Designing a minibinder against an M23 family metallopeptidase

The target was an M23 family metallopeptidase from Flavobacteriales.

Target sequence: MKFTHNPLKTCKLRTAGLRSIAGAMFGMTRTNLDGSPRAHQGIDLATDEGYRLYAVENGQVVATAMGESGYGFTVTIKLNCPNKRELHGRYAFYAHLDRIDVRPGQIVKAGDQIGLSGDTGNAKGMDTVAEGGHLHFELRFKQVCGRGLADRFDPLPFVQLS

Starting binder sequence: ERKLDQPLNVDVARQPDGKLKAKVHPADDTDNPPMEGDKVELDGTKLKYDVWLPDSKKDATVRGDYADGKLTNARVKVK

Folding the sequences together gives this model.
Amino acid sequence: MKFTHNPLKTCKLRTAGLRSIAGAMFGMTRTNLDGSPRAHQGIDLATDEGYRLYAVENGQVVATAMGESGYGFTVTIKLNCPNKRELHGRYAFYAHLDRIDVRPGQIVKAGDQIGLSGDTGNAKGMDTVAEGGHLHFELRFKQVCGRGLADRFDPLPFVQLS
Amino acid sequence: ERKLDQPLNVDVARQPDGKLKAKVHPADDTDNPPMEGDKVELDGTKLKYDVWLPDSKKDATVRGDYADGKLTNARVKVK
């Protein structure tokens, strides 16, 4: 099954700035400083900054944040899609936004604009696809998750890639 | 020692007391909070600092060539 609406108009896995396309995927796809496998907590979808981001399902915004590092500007939506058993009651998490267009408590429909892609947090300076610009997108079982892959699952099966 | 095959993004800032602090993340780690480097030494372009590796629960020393917010030719020695 797919999301009712993609999080970006055009969804392609990020490649720029990564060792391989696997680094854009959910899992133990990256490497720590000591050579051990490092978690990537979601998927990276390539985009220039300033592109519209959309709610993937109906839901309610439960959190926003304007972080200076890490994830940067973020939006978390609790999904309300009773006909999609794997997604209903889960959380969609969007990171590295430039602008947040929603607020906690707000009800959204699939396809509503929730903000603009950006380069906030650790993505600073990644303004274009060639420079590594991307949306970081997670699916979560909880609003607040543990470290690494904890409390999360792979978003890629639900995204319609271009 | 382990040589890194990707550069690190490093923000070195001088504190009011004159000591250096470092905030560090690998170029491909756009999501996690930056790691805090301590015992930061910068001699010309040669940067050295200590860092806690939370996944391995070990301390490490990192050194390399620092320019334009990046550490290249970086090497890591786990303690």

Every structure and every effect on binding came from a computer model and its assessment of the interface, and none was measured.

1. The first step, p.Pro26Phe/p.Asp31Ile in the binder, was superior to the starting design by the score and became the current lead. On strand 2, Pro26 had only grazed the target, whereas Phe26 lay against target Asn32, Leu33 and Arg38. In the following loop, Asp31 had hydrogen-bonded to target His40, His96 and His136, but close to the negative charge of target Asp44. Ile31 gave up those bonds and packed against target Gln41, Tyr71 and His136. Added nonpolar contact and reduced repulsion may both have contributed.

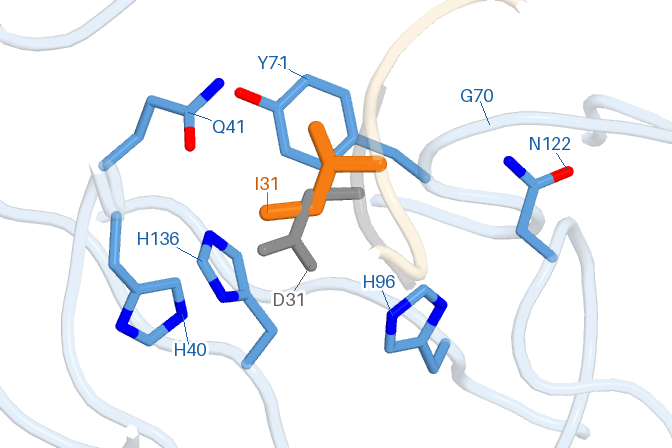
The p.Asp31Ile site, with the old side chain in gray, the new one in orange and target residues, including Gln41, Tyr71 and His136, in blue. Only one of the repeated predictions is pictured each time, with dashes for its possible hydrogen bonds; a bond that most other predictions lack is treated as absent in the text.

2. The pair p.Ala27Asp/p.Ile31Asp was predicted to be harmful relative to the current lead. Loop position 27 hardly reached target Met126 in either form. Asp31 recovered hydrogen bonds to target His96 and His136 but again sat near target Asp44, while binder Asp28 lost its salt bridge to target Arg30. Together with step 1, this suggested that the bonds did not repay the cost of placing a carboxylate there.

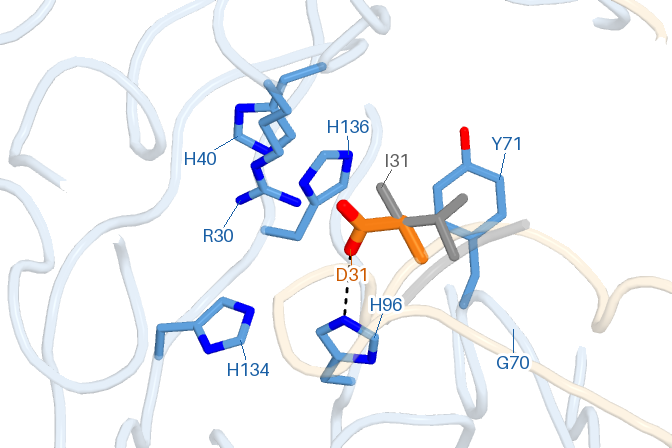
The p.Ile31Asp site with target His40, Tyr71, His96 and His136.

3. Next, p.Thr30Asn/p.Asn32Ser was expected to hurt greatly. In the lead's loop, Thr30 hydrogen-bonded to target His96 and nestled among target Asn122, Ala123, Met126 and His134, while binder Asn32 bonded to target Gln41. The variant could not be placed reliably, so its contacts were unknown. Asparagine lacks threonine's methyl group and serine has a shorter reach than asparagine, so either could have spoiled the fit.

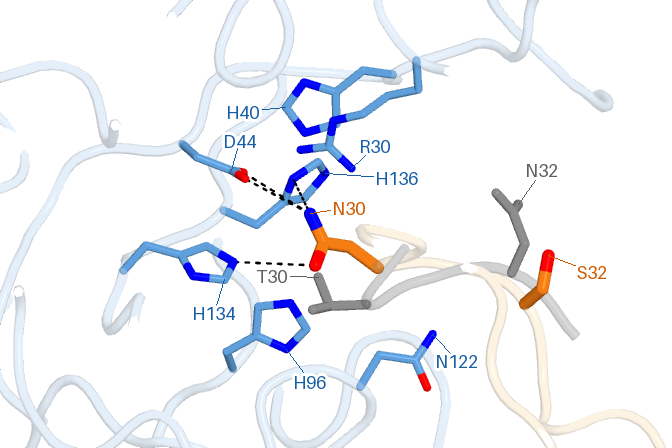
The p.Thr30Asn/p.Asn32Ser replacements with target His96, Asn122 and His134.

4. With p.Arg2Ile/p.Gln6Ser, the design was far inferior by the score, and its binding position was uncertain. In the binder's N-terminal loop, Arg2 and Gln6 had hydrogen-bonded to the backbone of target Leu33 and Thr31, respectively. An isoleucine side chain cannot make such a bond, and serine may have been too short.

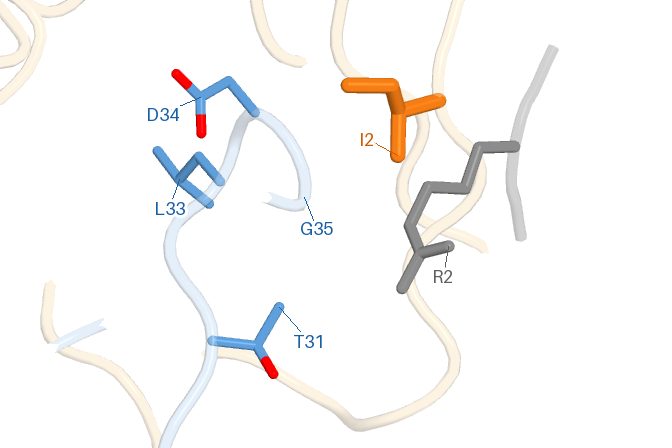
The p.Arg2Ile site beside target Leu33, Asp34 and Gly35.

5. The replacements p.Phe26Tyr/p.Ile31Leu were predicted to be very harmful. Tyr26 retained the ring's packing and added hydrogen bonds to target Asn32 and the backbone of target Leu33. Leu31 touched the same target residues as Ile31. The contacts did not explain so large a drop.

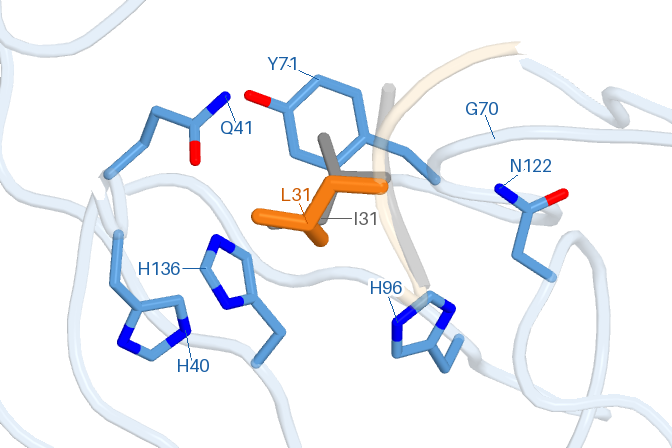
The p.Ile31Leu site with target Gln41, Tyr71 and His136.

6. The combination p.Arg2Ala/p.Ile31Trp/p.Leu53Phe was expected to hurt badly and yielded no trustworthy complex. It removed the arginine that bonded to the backbone of target Leu33 and enlarged the strand 5 residue resting on that leucine. It also put a bulky indole where Ile31 had met target Tyr71 and His136. Crowding was plausible, but no single replacement could be blamed.

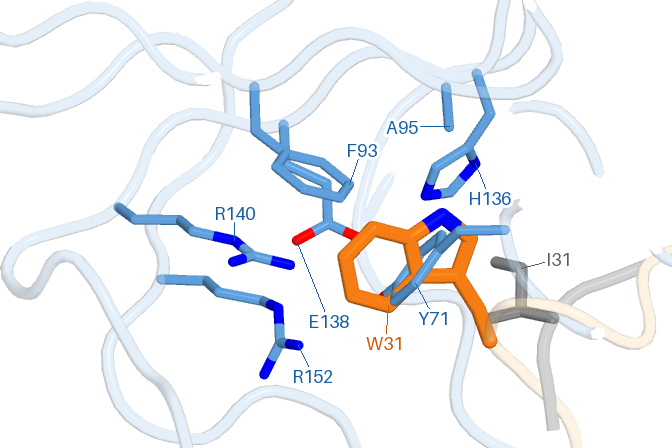
The p.Ile31Trp site, with the variant overlaid on the earlier design's pose, near target Tyr71, Phe93 and His136.

7. On its own, p.Leu53Ile was predicted to be helpful, and it was carried forward. On strand 5, Leu53 had contacted target Leu33, and Ile53 reached target Asp34 as well. Moving the branch point closer to the backbone probably gave a closer fit to this stretch of the target.

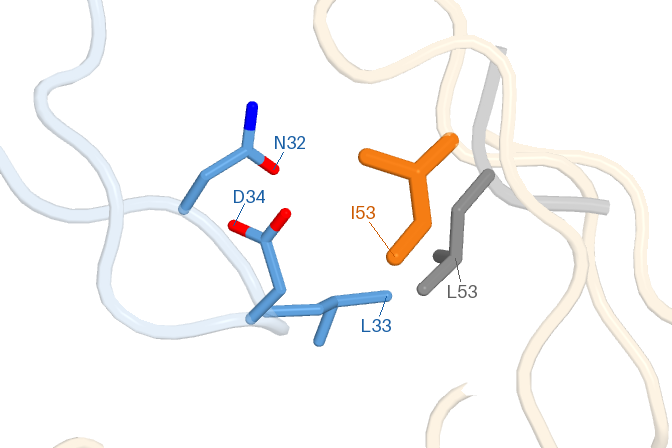
The p.Leu53Ile site with target Asn32, Leu33 and Asp34.

8. The design carrying p.Leu8Ser/p.Val76Glu was far inferior to the new lead by the score. Leu8 on strand 1 and Val76 on strand 8 had both pressed against target Leu33. No dependable arrangement emerged for the variant, probably because polar and charged side chains made poor surroundings for that leucine, and perhaps disturbed the binder's fold.

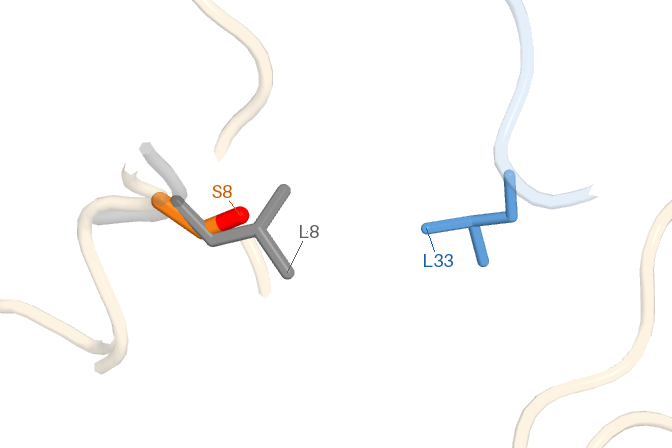
The p.Leu8Ser site near target Leu33, with the variant superimposed on the earlier design's pose.

9. The set p.Trp52Tyr/p.Ile53Glu/p.Ala60Phe was expected to help, and all three entered the current lead. Position 52 on strand 5 had no steady target contact before or after. Glu53 still packed against target Leu33 and now hydrogen-bonded to its backbone, although it lay near the like charge of target Asp34. On strand 6, Phe60 reached target Leu33 and Asp34, which Ala60 had not, and binder Lys58 gained a salt bridge to Asp34. These gains apparently outweighed contacts lost by binder His25, Met35 and Ser56, but the credit could not be divided.

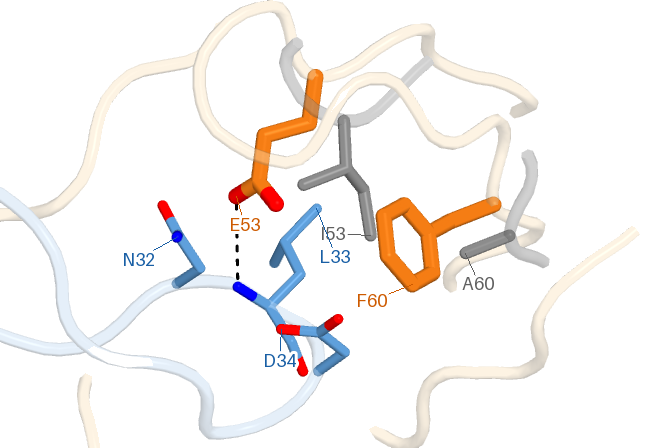
The p.Ile53Glu/p.Ala60Phe replacements around target Asn32, Leu33 and Asp34.

10. The single replacement p.Gln6Lys was predicted to be harmful. Gln6 had hydrogen-bonded to the backbone of target Thr31, whereas Lys6 lay against target Arg19, and binder Leu4 lost touch with target Leu33. Trading a hydrogen bond for a contact between two positively charged residues was a likely cause.

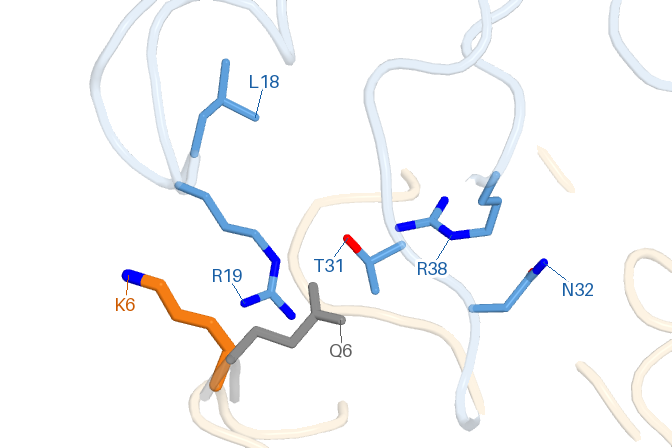
The p.Gln6Lys site with target Arg19 and Thr31.

11. The step p.Arg2Met/p.Asp28Glu/p.Phe60Ile was inferior by the score. Met2 lacked the bond to the backbone of target Leu33, and Ile60 kept contact with that leucine but not with target Asp34. The longer Glu28 reached from its loop to target Leu18 and Arg19, giving up Asp28's salt bridges to target Arg30 and Arg38. New bridges from binder Asp29 and Asp55 to Arg38 apparently did not compensate.

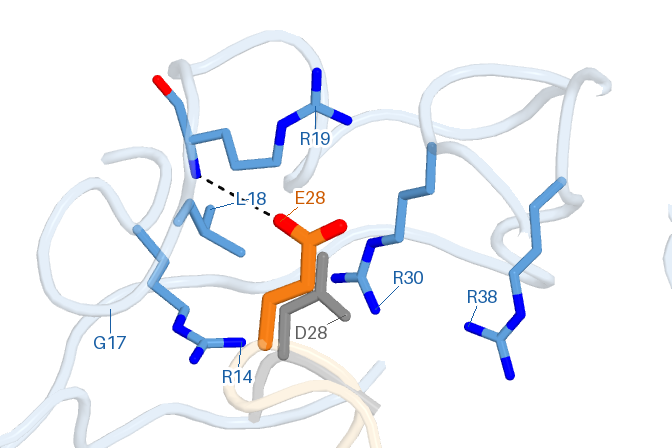
The p.Asp28Glu site among target Leu18, Arg19, Arg30 and Arg38.

12. Together, p.Asp5Ile/p.Leu8Gly/p.Lys58Arg were expected to hurt severely, and the model could not settle on a complex. The N-terminal loop lost the acid that had paired with target Arg19, and glycine left no side chain to meet target Leu33. Arg58 preserved the charge that had paired with target Asp34, making the other two replacements likelier, though unproven, causes.

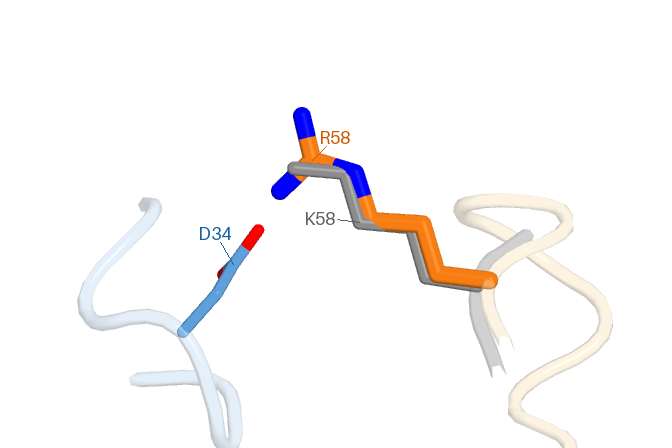
The p.Lys58Arg site beside target Asp34, with the variant placed on the earlier design's pose.

13. The variant p.Ile31His/p.Asn32Asp/p.Asp55Asn was predicted to be harmful. His31 stayed against target Tyr71 and His136 and hydrogen-bonded to target Gln41, and Asp32 kept the backbone bond to target Asn122. However, binder Asp29 and Thr30 lost backbone bonds to target Asn122 and His96, respectively. At loop position 55, the salt bridge to target Arg147 gave way to hydrogen bonds. Either a less well seated loop or the lost charge pair could have been responsible.

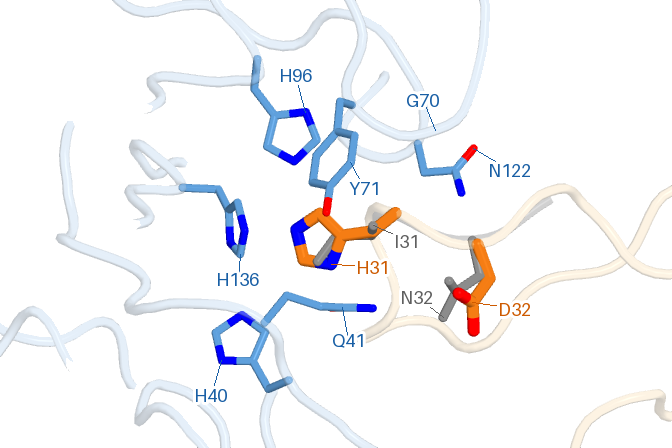
The p.Ile31His/p.Asn32Asp replacements with target Gln41, Tyr71, Asn122 and His136.

14. After p.Phe26Leu/p.Asp28Ser/p.Lys58Tyr, the design was far inferior by the score and had no reliable placement. Gone were the ring that lay on target Asn32, Leu33 and Arg38, the acid paired with target Arg30 and Arg38, and the base paired with target Asp34. Losing shape and charge complementarity together was probably too much.

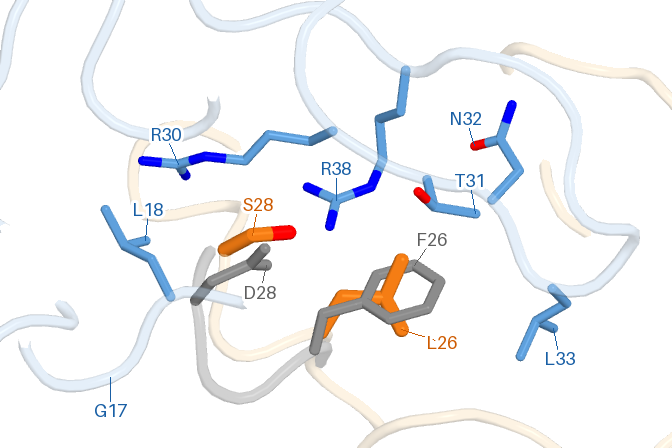
The p.Phe26Leu/p.Asp28Ser replacements, overlaid on the earlier design's pose, with target Arg30, Leu33 and Arg38.

15. The replacements p.Phe26Ala/p.Asn32Phe/p.Phe60Leu were predicted to be strongly harmful. Both rings contacting target Leu33 gave way to smaller groups, while a large nonpolar residue entered the loop beside target Asn122. Lost packing or a disturbed loop was plausible, but the modelled complex was too uncertain to tell.

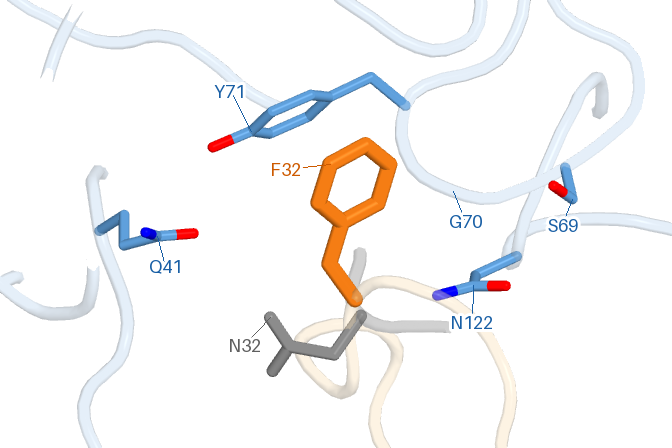
The binder's p.Asn32Phe site with target Gln41, Tyr71 and Asn122.

16. The combination p.Arg2Met/p.Phe26Tyr/p.Asp28Gln was expected to hurt greatly, and its contacts could not be established. Met2 could not reproduce arginine's bond to the target backbone, and neutral Gln28 could not form salt bridges with target Arg30 and Arg38. Tyr26 accompanied a large drop, as in step 5, but again was not tested alone.

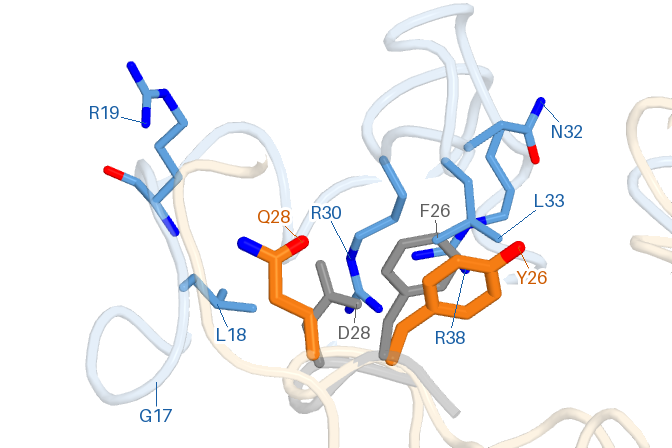
The p.Phe26Tyr/p.Asp28Gln replacements with target Arg30, Asn32, Leu33 and Arg38.

17. The pair p.Arg2Phe/p.Phe60Ala was inferior by the score. Phe2 lay against target Leu33 and Asp34 without arginine's hydrogen bond, and Ala60 had no lasting target contact. Although binder Lys58 and Val78 now packed against Asp34, a ring at position 2 seemed unable to make up for the combined losses.

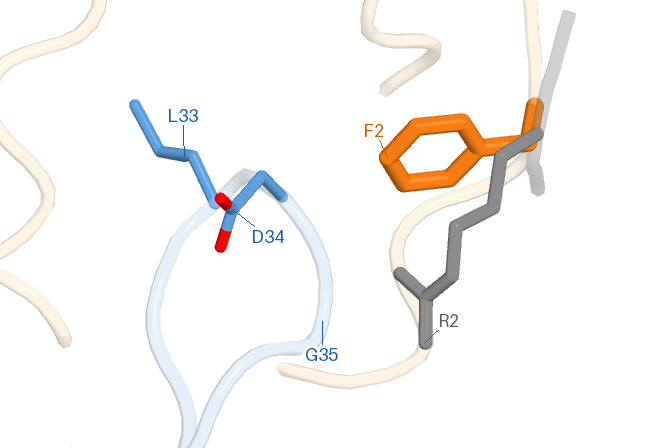
The p.Arg2Phe site with target Leu33, Asp34 and Gly35.

18. The step p.Asp55Ala/p.Lys58Leu was predicted to be very harmful. Asp55 had formed a salt bridge with target Arg147, and Lys58 with target Asp34, but their nonpolar successors only brushed the target. Binder Met35 gained contact with target Leu33 as binder Leu8 lost it. The missing charge pairs were the likeliest explanation.

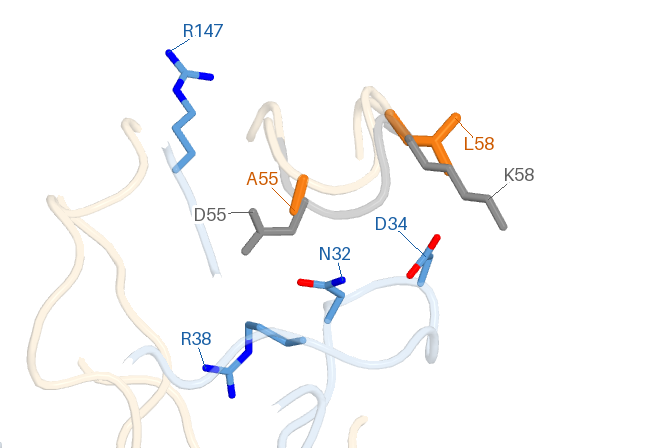
The p.Asp55Ala/p.Lys58Leu replacements with target Asn32, Asp34, Arg38 and Arg147.

The best design overall came from step 9 and differed from the start by p.Pro26Phe/p.Asp31Ile/p.Trp52Tyr/p.Leu53Glu/p.Ala60Phe. It was far superior to the start by the score, and its interface was predicted with confidence.

Final binder sequence: ERKLDQPLNVDVARQPDGKLKAKVHFADDTINPPMEGDKVELDGTKLKYDVYEPDSKKDFTVRGDYADGKLTNARVKVK

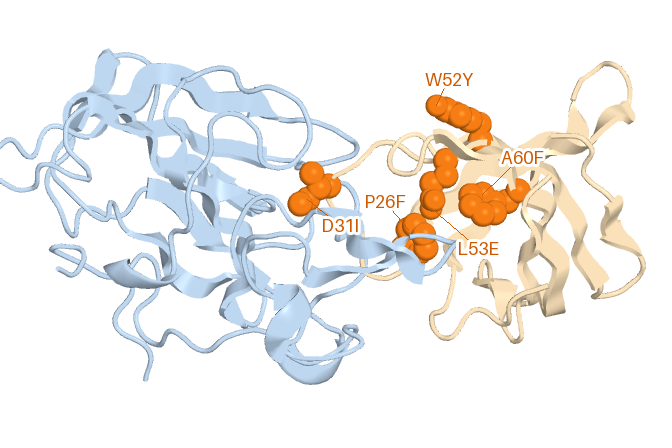
The whole final complex, with the target in pale blue, the binder in pale orange and side chains that differ from the start as orange spheres.

The predictions favored a binder that surrounded target Leu33 with nonpolar side chains: aliphatic Leu4, Leu8 and Val76, and aromatic Phe26 and Phe60. Around them, binder Arg2, Gln6 and Glu53 supplied hydrogen bonds to the target backbone. Near the target's histidines, the preferred loop held a small polar Thr30, a branched nonpolar Ile31 and a neutral Asn32. Opposite charges completed the interface, with binder Asp5 facing target Arg19, Asp28 facing Arg30 and Arg38, Asp55 facing Arg147, and Lys58 facing Asp34.

The predictions disfavored designs that shrank the two rings, put polar residues at binder positions 8 and 76, returned an acid to position 31, or removed the salt bridges and the bonds to the target backbone. Even conservative exchanges at 26 and 31 fared badly together. Because most replacements came in groups, these preferences were firmer for the combinations than for any single position.